Interviewer: What is the target?

Designer: It is Prp, a ribosomal processing cysteine protease from Veillonellaceae, or possibly one domain of it. The site is a largely helical face with nonpolar patches and polar edges.

Interviewer: The target sequence is: MITVETWSKPEAFISKFRITGHAEAEDEQLGYDLVCASVSSIALTAAFGIKNVLHKQGVYKSDSGYLLVDLGKESDSYTEVIIQTMLNGLTEVQKQFPERIIMKNHRR

The starting design, a 71-residue minibinder, is: SPLSPEEKIAILINNARAALEAILERVGDREGAARRLLEALERIAREAEGRSPRDVHREIHRLLREVLEAQ

A model of the two together, with the target as the first chain:
């Protein structure tokens, strides 16, 4: 199961997101299936956009089946466009495979 | 019926392409970083014939991680 987590203060831009469980597995339900590959591509492209196009300072931690982007105070309307585009893409994957993706929105 | 290798590869490419195109259109790309990544992705797409979806995915993933980890 893939978990997509976002963090924002009330009425503020998303400042952090974490995606876990998108590592490719070798069995037919999880191995090179499109769910893990699609999530990985969508999420890493969003991180690229924030880091390499917008040049935002932050924590960028990436490993097999793990991605964390923590922008702290660097989030703005441009980072929000990228993050919401990412979430829309992940939601489209979730619509096709509802048992594979869970979304958690942490508002504090 | 199950998706062919070619169809899986097309989906893998399109996931990254759609995200990059959204960046170009909605955010901009003043230094051309998104355009350069899109060009690399298009090269992978042109060279994907006969390759397994797993190999194509690994190449896309490696490209994205290398760019993300670079300064």
């Amino acid at each position: 199961m893939i978990t997509v987590e976002t963090w924002s203060k009330p009425e503020a831009f998303i400042s952090k997101f974490r995606i876990t469980g998108h590592a490719e597995a070798e069995d037919e339900q999880l191995g090179y299936d499109l769910v893990c590959a699609s999530v990985s591509s969508i999420a890493l492209t969003a991180a690229f956009g924030i880091k390499n196009v917008l040049h935002k300072q932050g924590v960028y931690k990436s490993d097999s089946g793990y991605l964390l982007v923590d922008l702290g105070k660097e989030s703005d309307s441009y980072t929000e466009v990228i993050i919401q585009t990412m979430l829309n893409g992940l939601t489209e994957v979730q619509k096709q495979f509802p048992e594979r993706i869970i979304m958690k929105n942490h508002r504090r | 019926s199950p998706l062919s290798p070619e169809e899986k590869i097309a989906i893998l490419i399109n996931n990254a392409r759609a995200a990059l195109e959204a960046i170009l259109e909605r955010v901009g790309d003043r230094e051309g970083a998104a355009r350069r990544l899109l060009e690399a992705l298009e090269r992978i797409a042109r060279e994907a014939e006969g390759r397994s979806p797993r190999d194509v995915h690994r190449e896309i993933h490696r490209l994205l991680r290398e760019v993300l980890e670079a300064q």

How do they meet?

Designer: Mainly through the binder's first and third helices, which lie across target residues including L44, T45, F48 and I82. Every structure and binding outcome here is computed, and none is measured.

Interviewer: What happens with R26K, R65E and L68M?

Designer: They are predicted to be tolerated, with no real gain, so the starting design stays. K26 keeps arginine's contact with target V81. E65 hydrogen-bonds to target S62 but gives up L44 and the backbone bonds to S62 and D63. M68 still touches target A47 and adds F48, while packing less on K51.

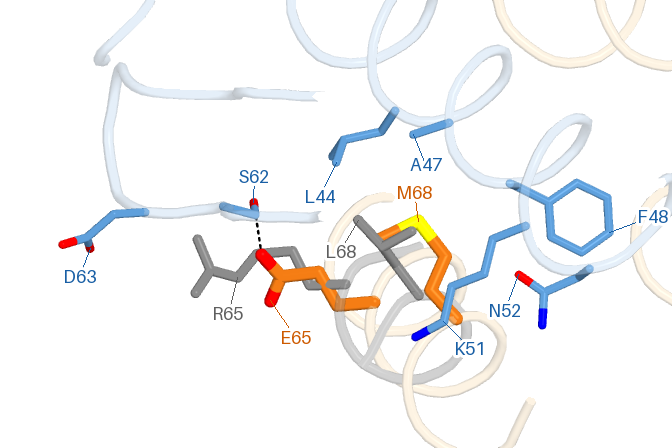
L68M and R65E near target A47, F48 and S62, with old side chains gray, new ones orange and target residues blue. The close-ups each come from a single predicted structure, whose polar contacts are dashed; the text counts only contacts that most of the models share.

Interviewer: And R54L, in the third helix?

Designer: It is predicted to be advantageous, giving the best design so far. Arginine lies against target E24, whereas leucine meets E28 and Y32. A compact nonpolar side chain may suit the tyrosine ring better.

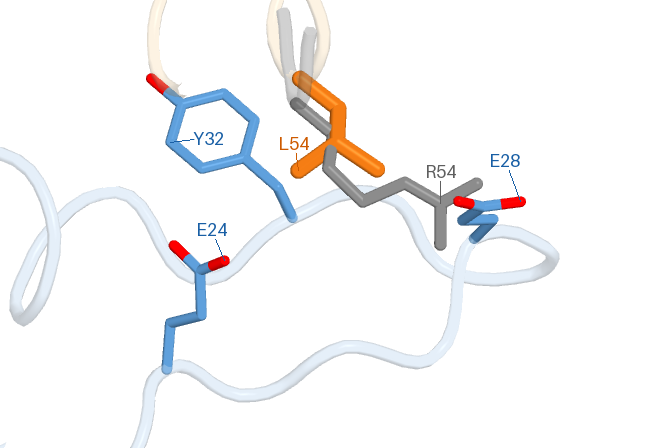
R54L with target E24, E28 and Y32.

Interviewer: How do N15W and R65H fare?

Designer: The pair is far less likely to bind, by the model, which cannot place the binder reliably. N15 hydrogen-bonds to target S38 and touches I42, while R65 bonds to S62. Tryptophan may be too bulky or histidine too short, but neither is tested alone.

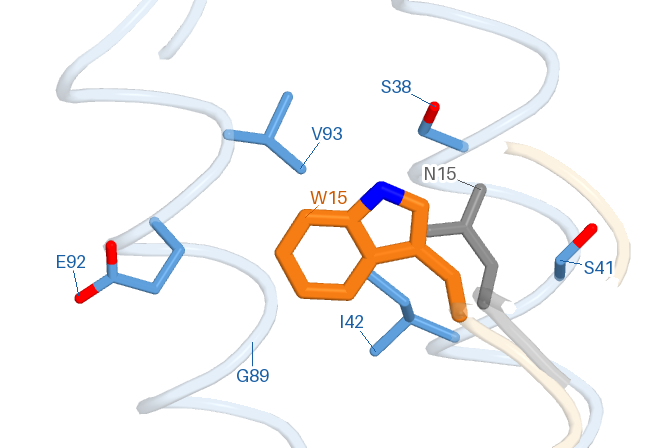
N15W with target S38, S41 and I42.

Interviewer: What about E31L, in the loop after the first helix?

Designer: This mutation alone is predicted to be severely damaging, and the binding mode becomes uncertain. Glutamate hydrogen-bonds to target H55. Leucine cannot, which suggests that this polar link helps anchor the loop.

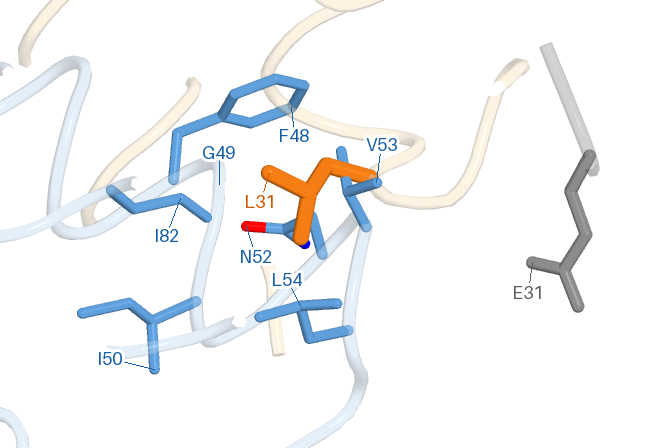
E31L laid onto the earlier design's pose, near target N52, V53 and L54.

Interviewer: The next step combines A19Q, I23M and L64P.

Designer: By the model, that design is much less likely to bind and has no dependable placement. Beforehand, A19 sits on target T45, I23 on V53 and I82, and L64 on S41 and L44. Proline disrupts helices, making it a suspect, though glutamine could also crowd T45.

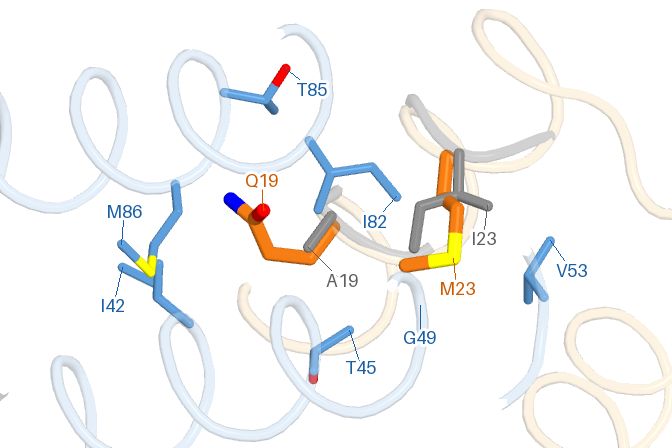
I23M and A19Q with target T45, V53 and I82.

Interviewer: And L37A with L54R?

Designer: They are predicted to be very damaging, leaving no convincing complex. Restoring arginine removes leucine's contacts with target E28 and Y32, but the starting design docks with that arginine. Suspicion therefore falls on second-helix L37, since alanine probably cannot reach target F48 as leucine does.

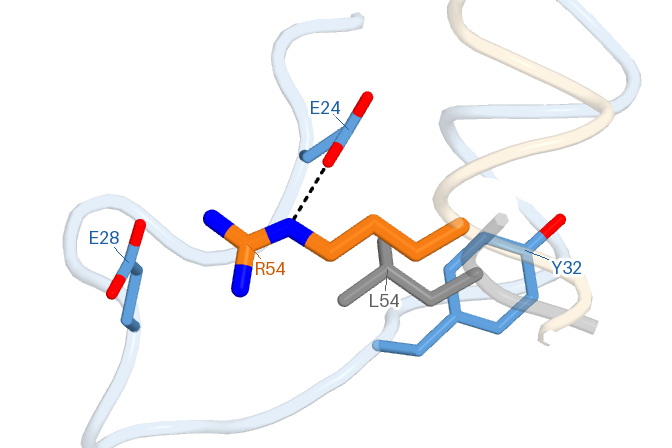
L54R with target E24, E28 and Y32.

Interviewer: What comes of K8L and N15H?

Designer: Binding becomes far less likely, by the model, and the pose is unresolved. K8 only grazes target Y32 and L34, whereas N15 bonds to S38. Both replacements of N15 accompany large setbacks, hinting that its small amide matters here, though each comes with another mutation.

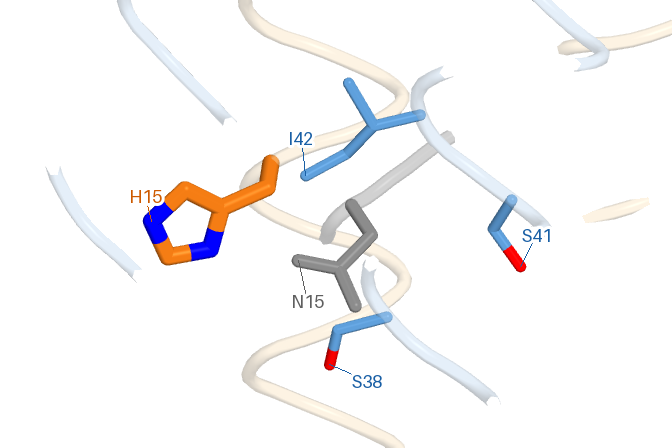
N15H laid onto the earlier design's pose, with target S38, S41 and I42.

Interviewer: What does R26E do?

Designer: It is predicted to be highly damaging, with no trustworthy pose. Arginine rests against target V81, as lysine does in the earlier combination. A long, positive side chain seems preferred, although contact with an uncharged valine does not explain why.

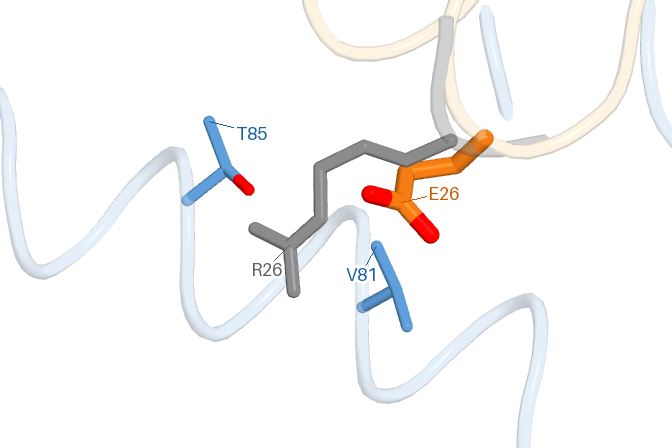
R26E with target V81 and T85.

Interviewer: How about A16M, A34Y and P53K?

Designer: The model makes this variant much less likely to bind and cannot settle its position. A16 brushes target T45, A34 touches F48, and P53 meets Y32. Tyrosine might crowd F48, or losing proline might alter the start of the third helix. The effects cannot be separated.

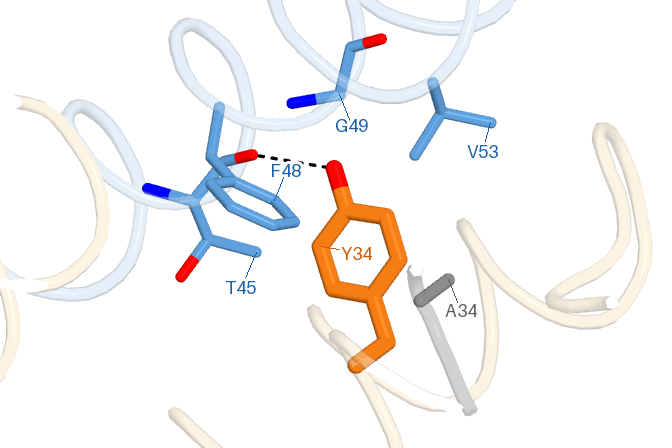
A34Y with target T45, F48 and V53.

Interviewer: And A33L with Q71M?

Designer: Together they are predicted to be strongly damaging, and docking becomes unreliable. A33 lies against target F48, while the terminal Q71 hardly reaches K51 and N52. Leucine may lack room beside F48, though methionine could contribute.

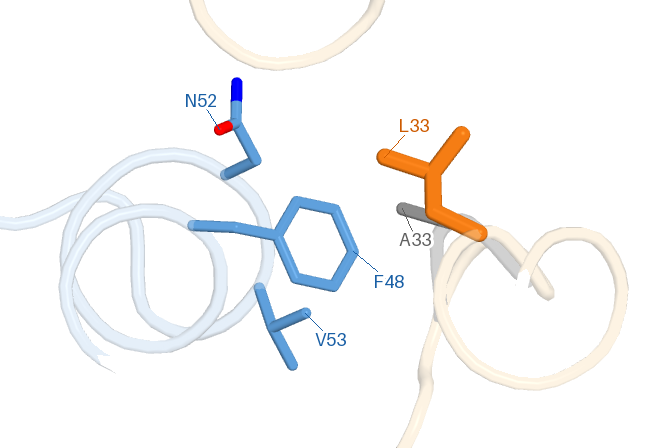
A33L with target F48, N52 and V53.

Interviewer: What happens with A22L, in the first helix?

Designer: The design is far less likely to bind, by the model. Leucine turns a glancing contact with target T85 into real packing, but binder V27 loses target V81. The extra bulk may displace the helix, so adding a contact need not help.

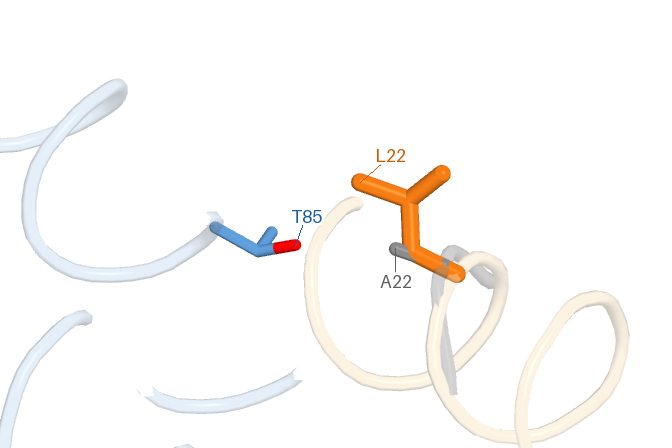
A22L with target T85.

Interviewer: Now take A33L, R58H and L64F.

Designer: These are predicted to be severely damaging, with no clear bound arrangement. R58 forms a salt bridge with target E28, which mostly neutral histidine is unlikely to preserve. The other mutations add bulk where A33 meets target F48 and L64 meets S41 and L44. Any of them could be responsible.

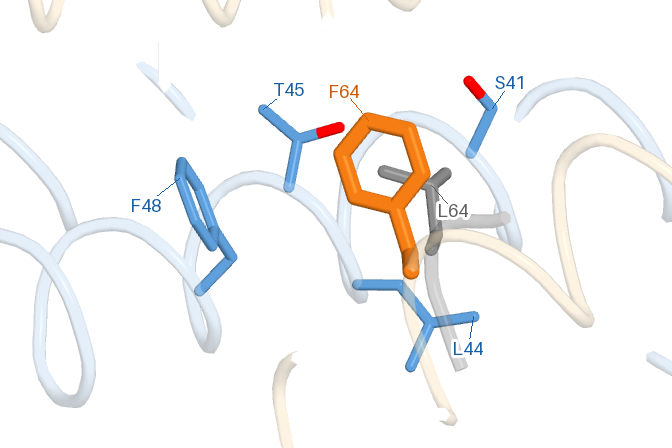
L64F with target S41, L44, T45 and F48.

Interviewer: What about A16I and L68I?

Designer: This design is more likely to bind, by the model, and becomes the best so far. I16 packs against target S41, where alanine only skims T45. I68 keeps target A47 and the backbone bond to K51, and adds L44, F48 and Y60, so its branched shape may suit that nonpolar patch. Binder E69 gains a bond to target S62, while binder L12, N15 and I23 each shed a contact. Neither mutation can take sole credit.

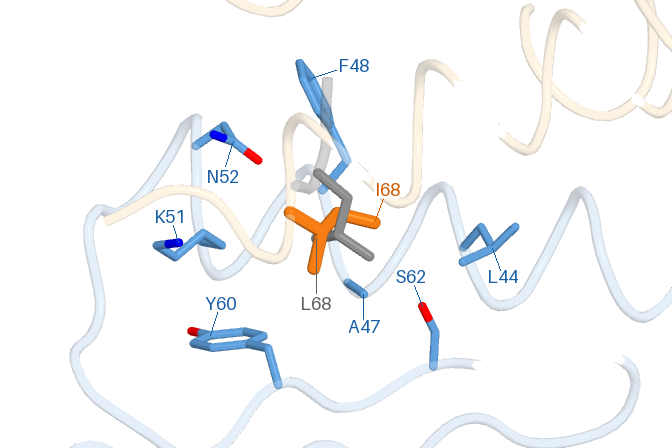
L68I with target L44, A47, F48, K51 and Y60.

Interviewer: And V67S?

Designer: It is predicted to be tolerated, without improvement, and is not kept. Serine preserves the contact with target F48 and the bond to N52, which uses the binder's backbone and so presumably needs no particular side chain. Meanwhile, binder A33 gains target N52 and binder I68 loses L44.

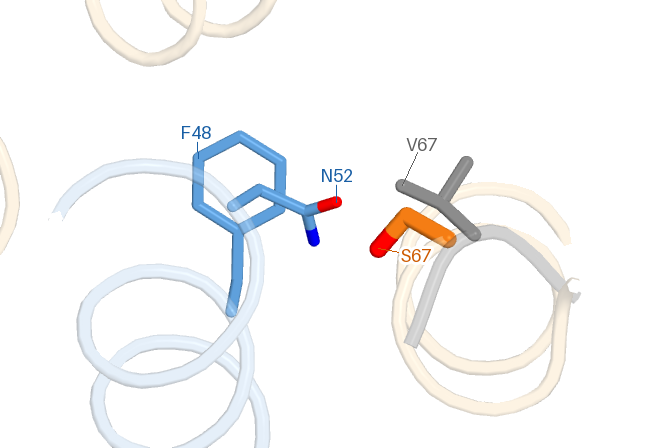
V67S with target F48 and N52.

Interviewer: How do P5D, H61F and R65K turn out?

Designer: They are predicted to be advantageous, and all carry into the new best design so far. Position 5 has no steady target contact either way. F61 gives up histidine's hydrogen bonds to target S40 and S41, keeps L44 and adds D63. K65 trades packing on target L44 and S62 for a bond to the S62 backbone. A nonpolar ring may suit L44, but its contribution is not isolated.

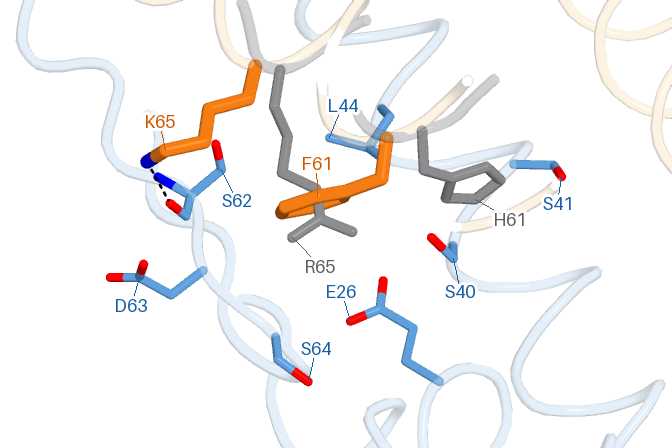
H61F and R65K with target S40, S41, L44, S62 and D63.

Interviewer: What about L37Y and I68L?

Designer: They leave the design much less likely to bind, by the model. Y37 loses leucine's hold on target F48, and L68 lets go of L44, F48 and Y60. Binder V67 and E69 also lose bonds to target N52 and S62. Both mutations uncover F48, which may explain the drop.

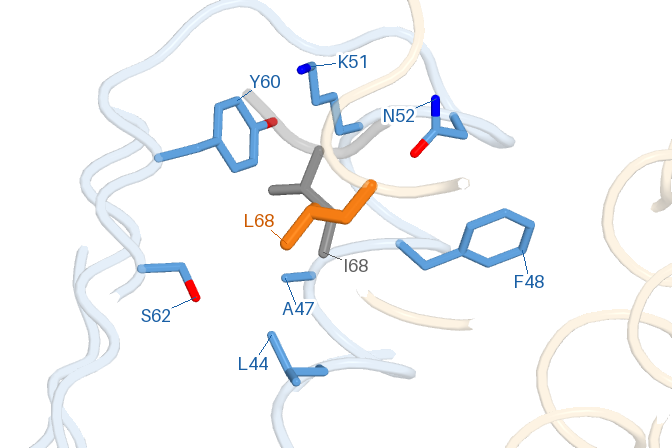
I68L with target L44, A47, F48, K51 and Y60.

Interviewer: And A33F, R58M and E69I?

Designer: The combination is predicted to be very damaging, and no credible pose emerges. Isoleucine cannot make E69's side-chain hydrogen bonds to target S62. R58M removes a positive charge beside target E26, and A33F adds a ring near F48, N52 and V53. The cause remains unresolved.

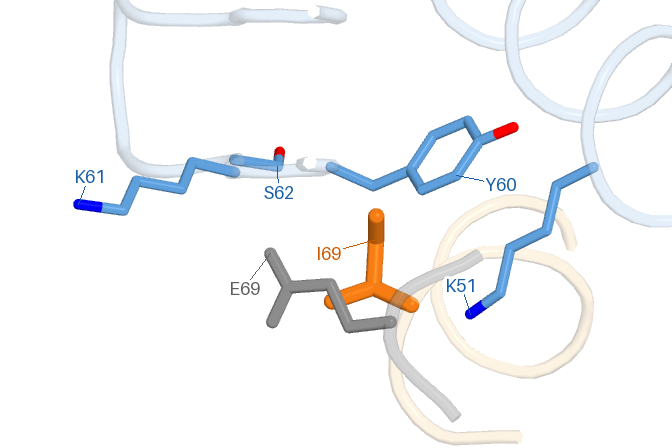
E69I with target K51, Y60, K61 and S62.

Interviewer: Which design is best overall?

Designer: The one carrying P5D, A16I, R54L, H61F, R65K and L68I. By the model, it is far more likely to bind than the start, and its interface is confidently predicted.

Its sequence is: SPLSDEEKIAILINNIRAALEAILERVGDREGAARRLLEALERIAREAEGRSPLDVHREIFRLLKEVIEAQ

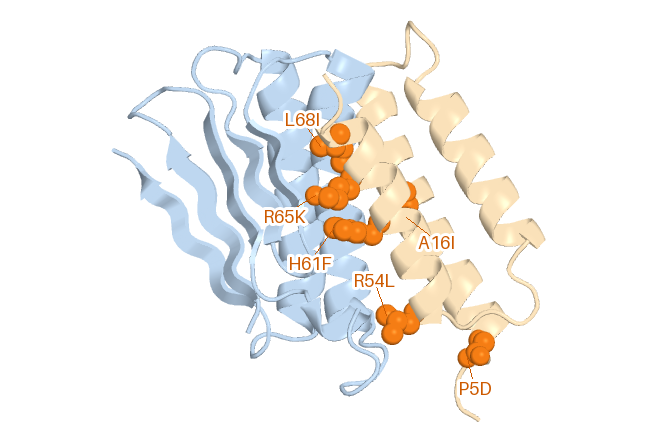
The final complex, with the target pale blue, the binder pale orange and side chains that differ from the start as orange spheres.

Interviewer: So what does this target want from a binder?

Designer: The predictions favor nonpolar coverage of target L44 and F48, supplied by binder L20, L37, F61, L64 and I68. Binder I16, A19, I23 and V27 extend the packing across target S41, T45 and I82, and leucine is preferred to arginine at binder position 54.

At the edges, they favor glutamate at binder position 31 for target H55, a long, positive side chain at 26, and probably hydrogen-bonding groups at 65 and 69 for target S62. Backbone bonds reach target K51 and N52, and binder position 67 accepts valine or serine.

They argue against leucine at binder position 22 or 31 and glutamate at 26. More tentatively, since these mutations come in combinations, avoid enlarging binder A33 or A34, replacing N15, L37 or R58, or putting proline inside the third helix.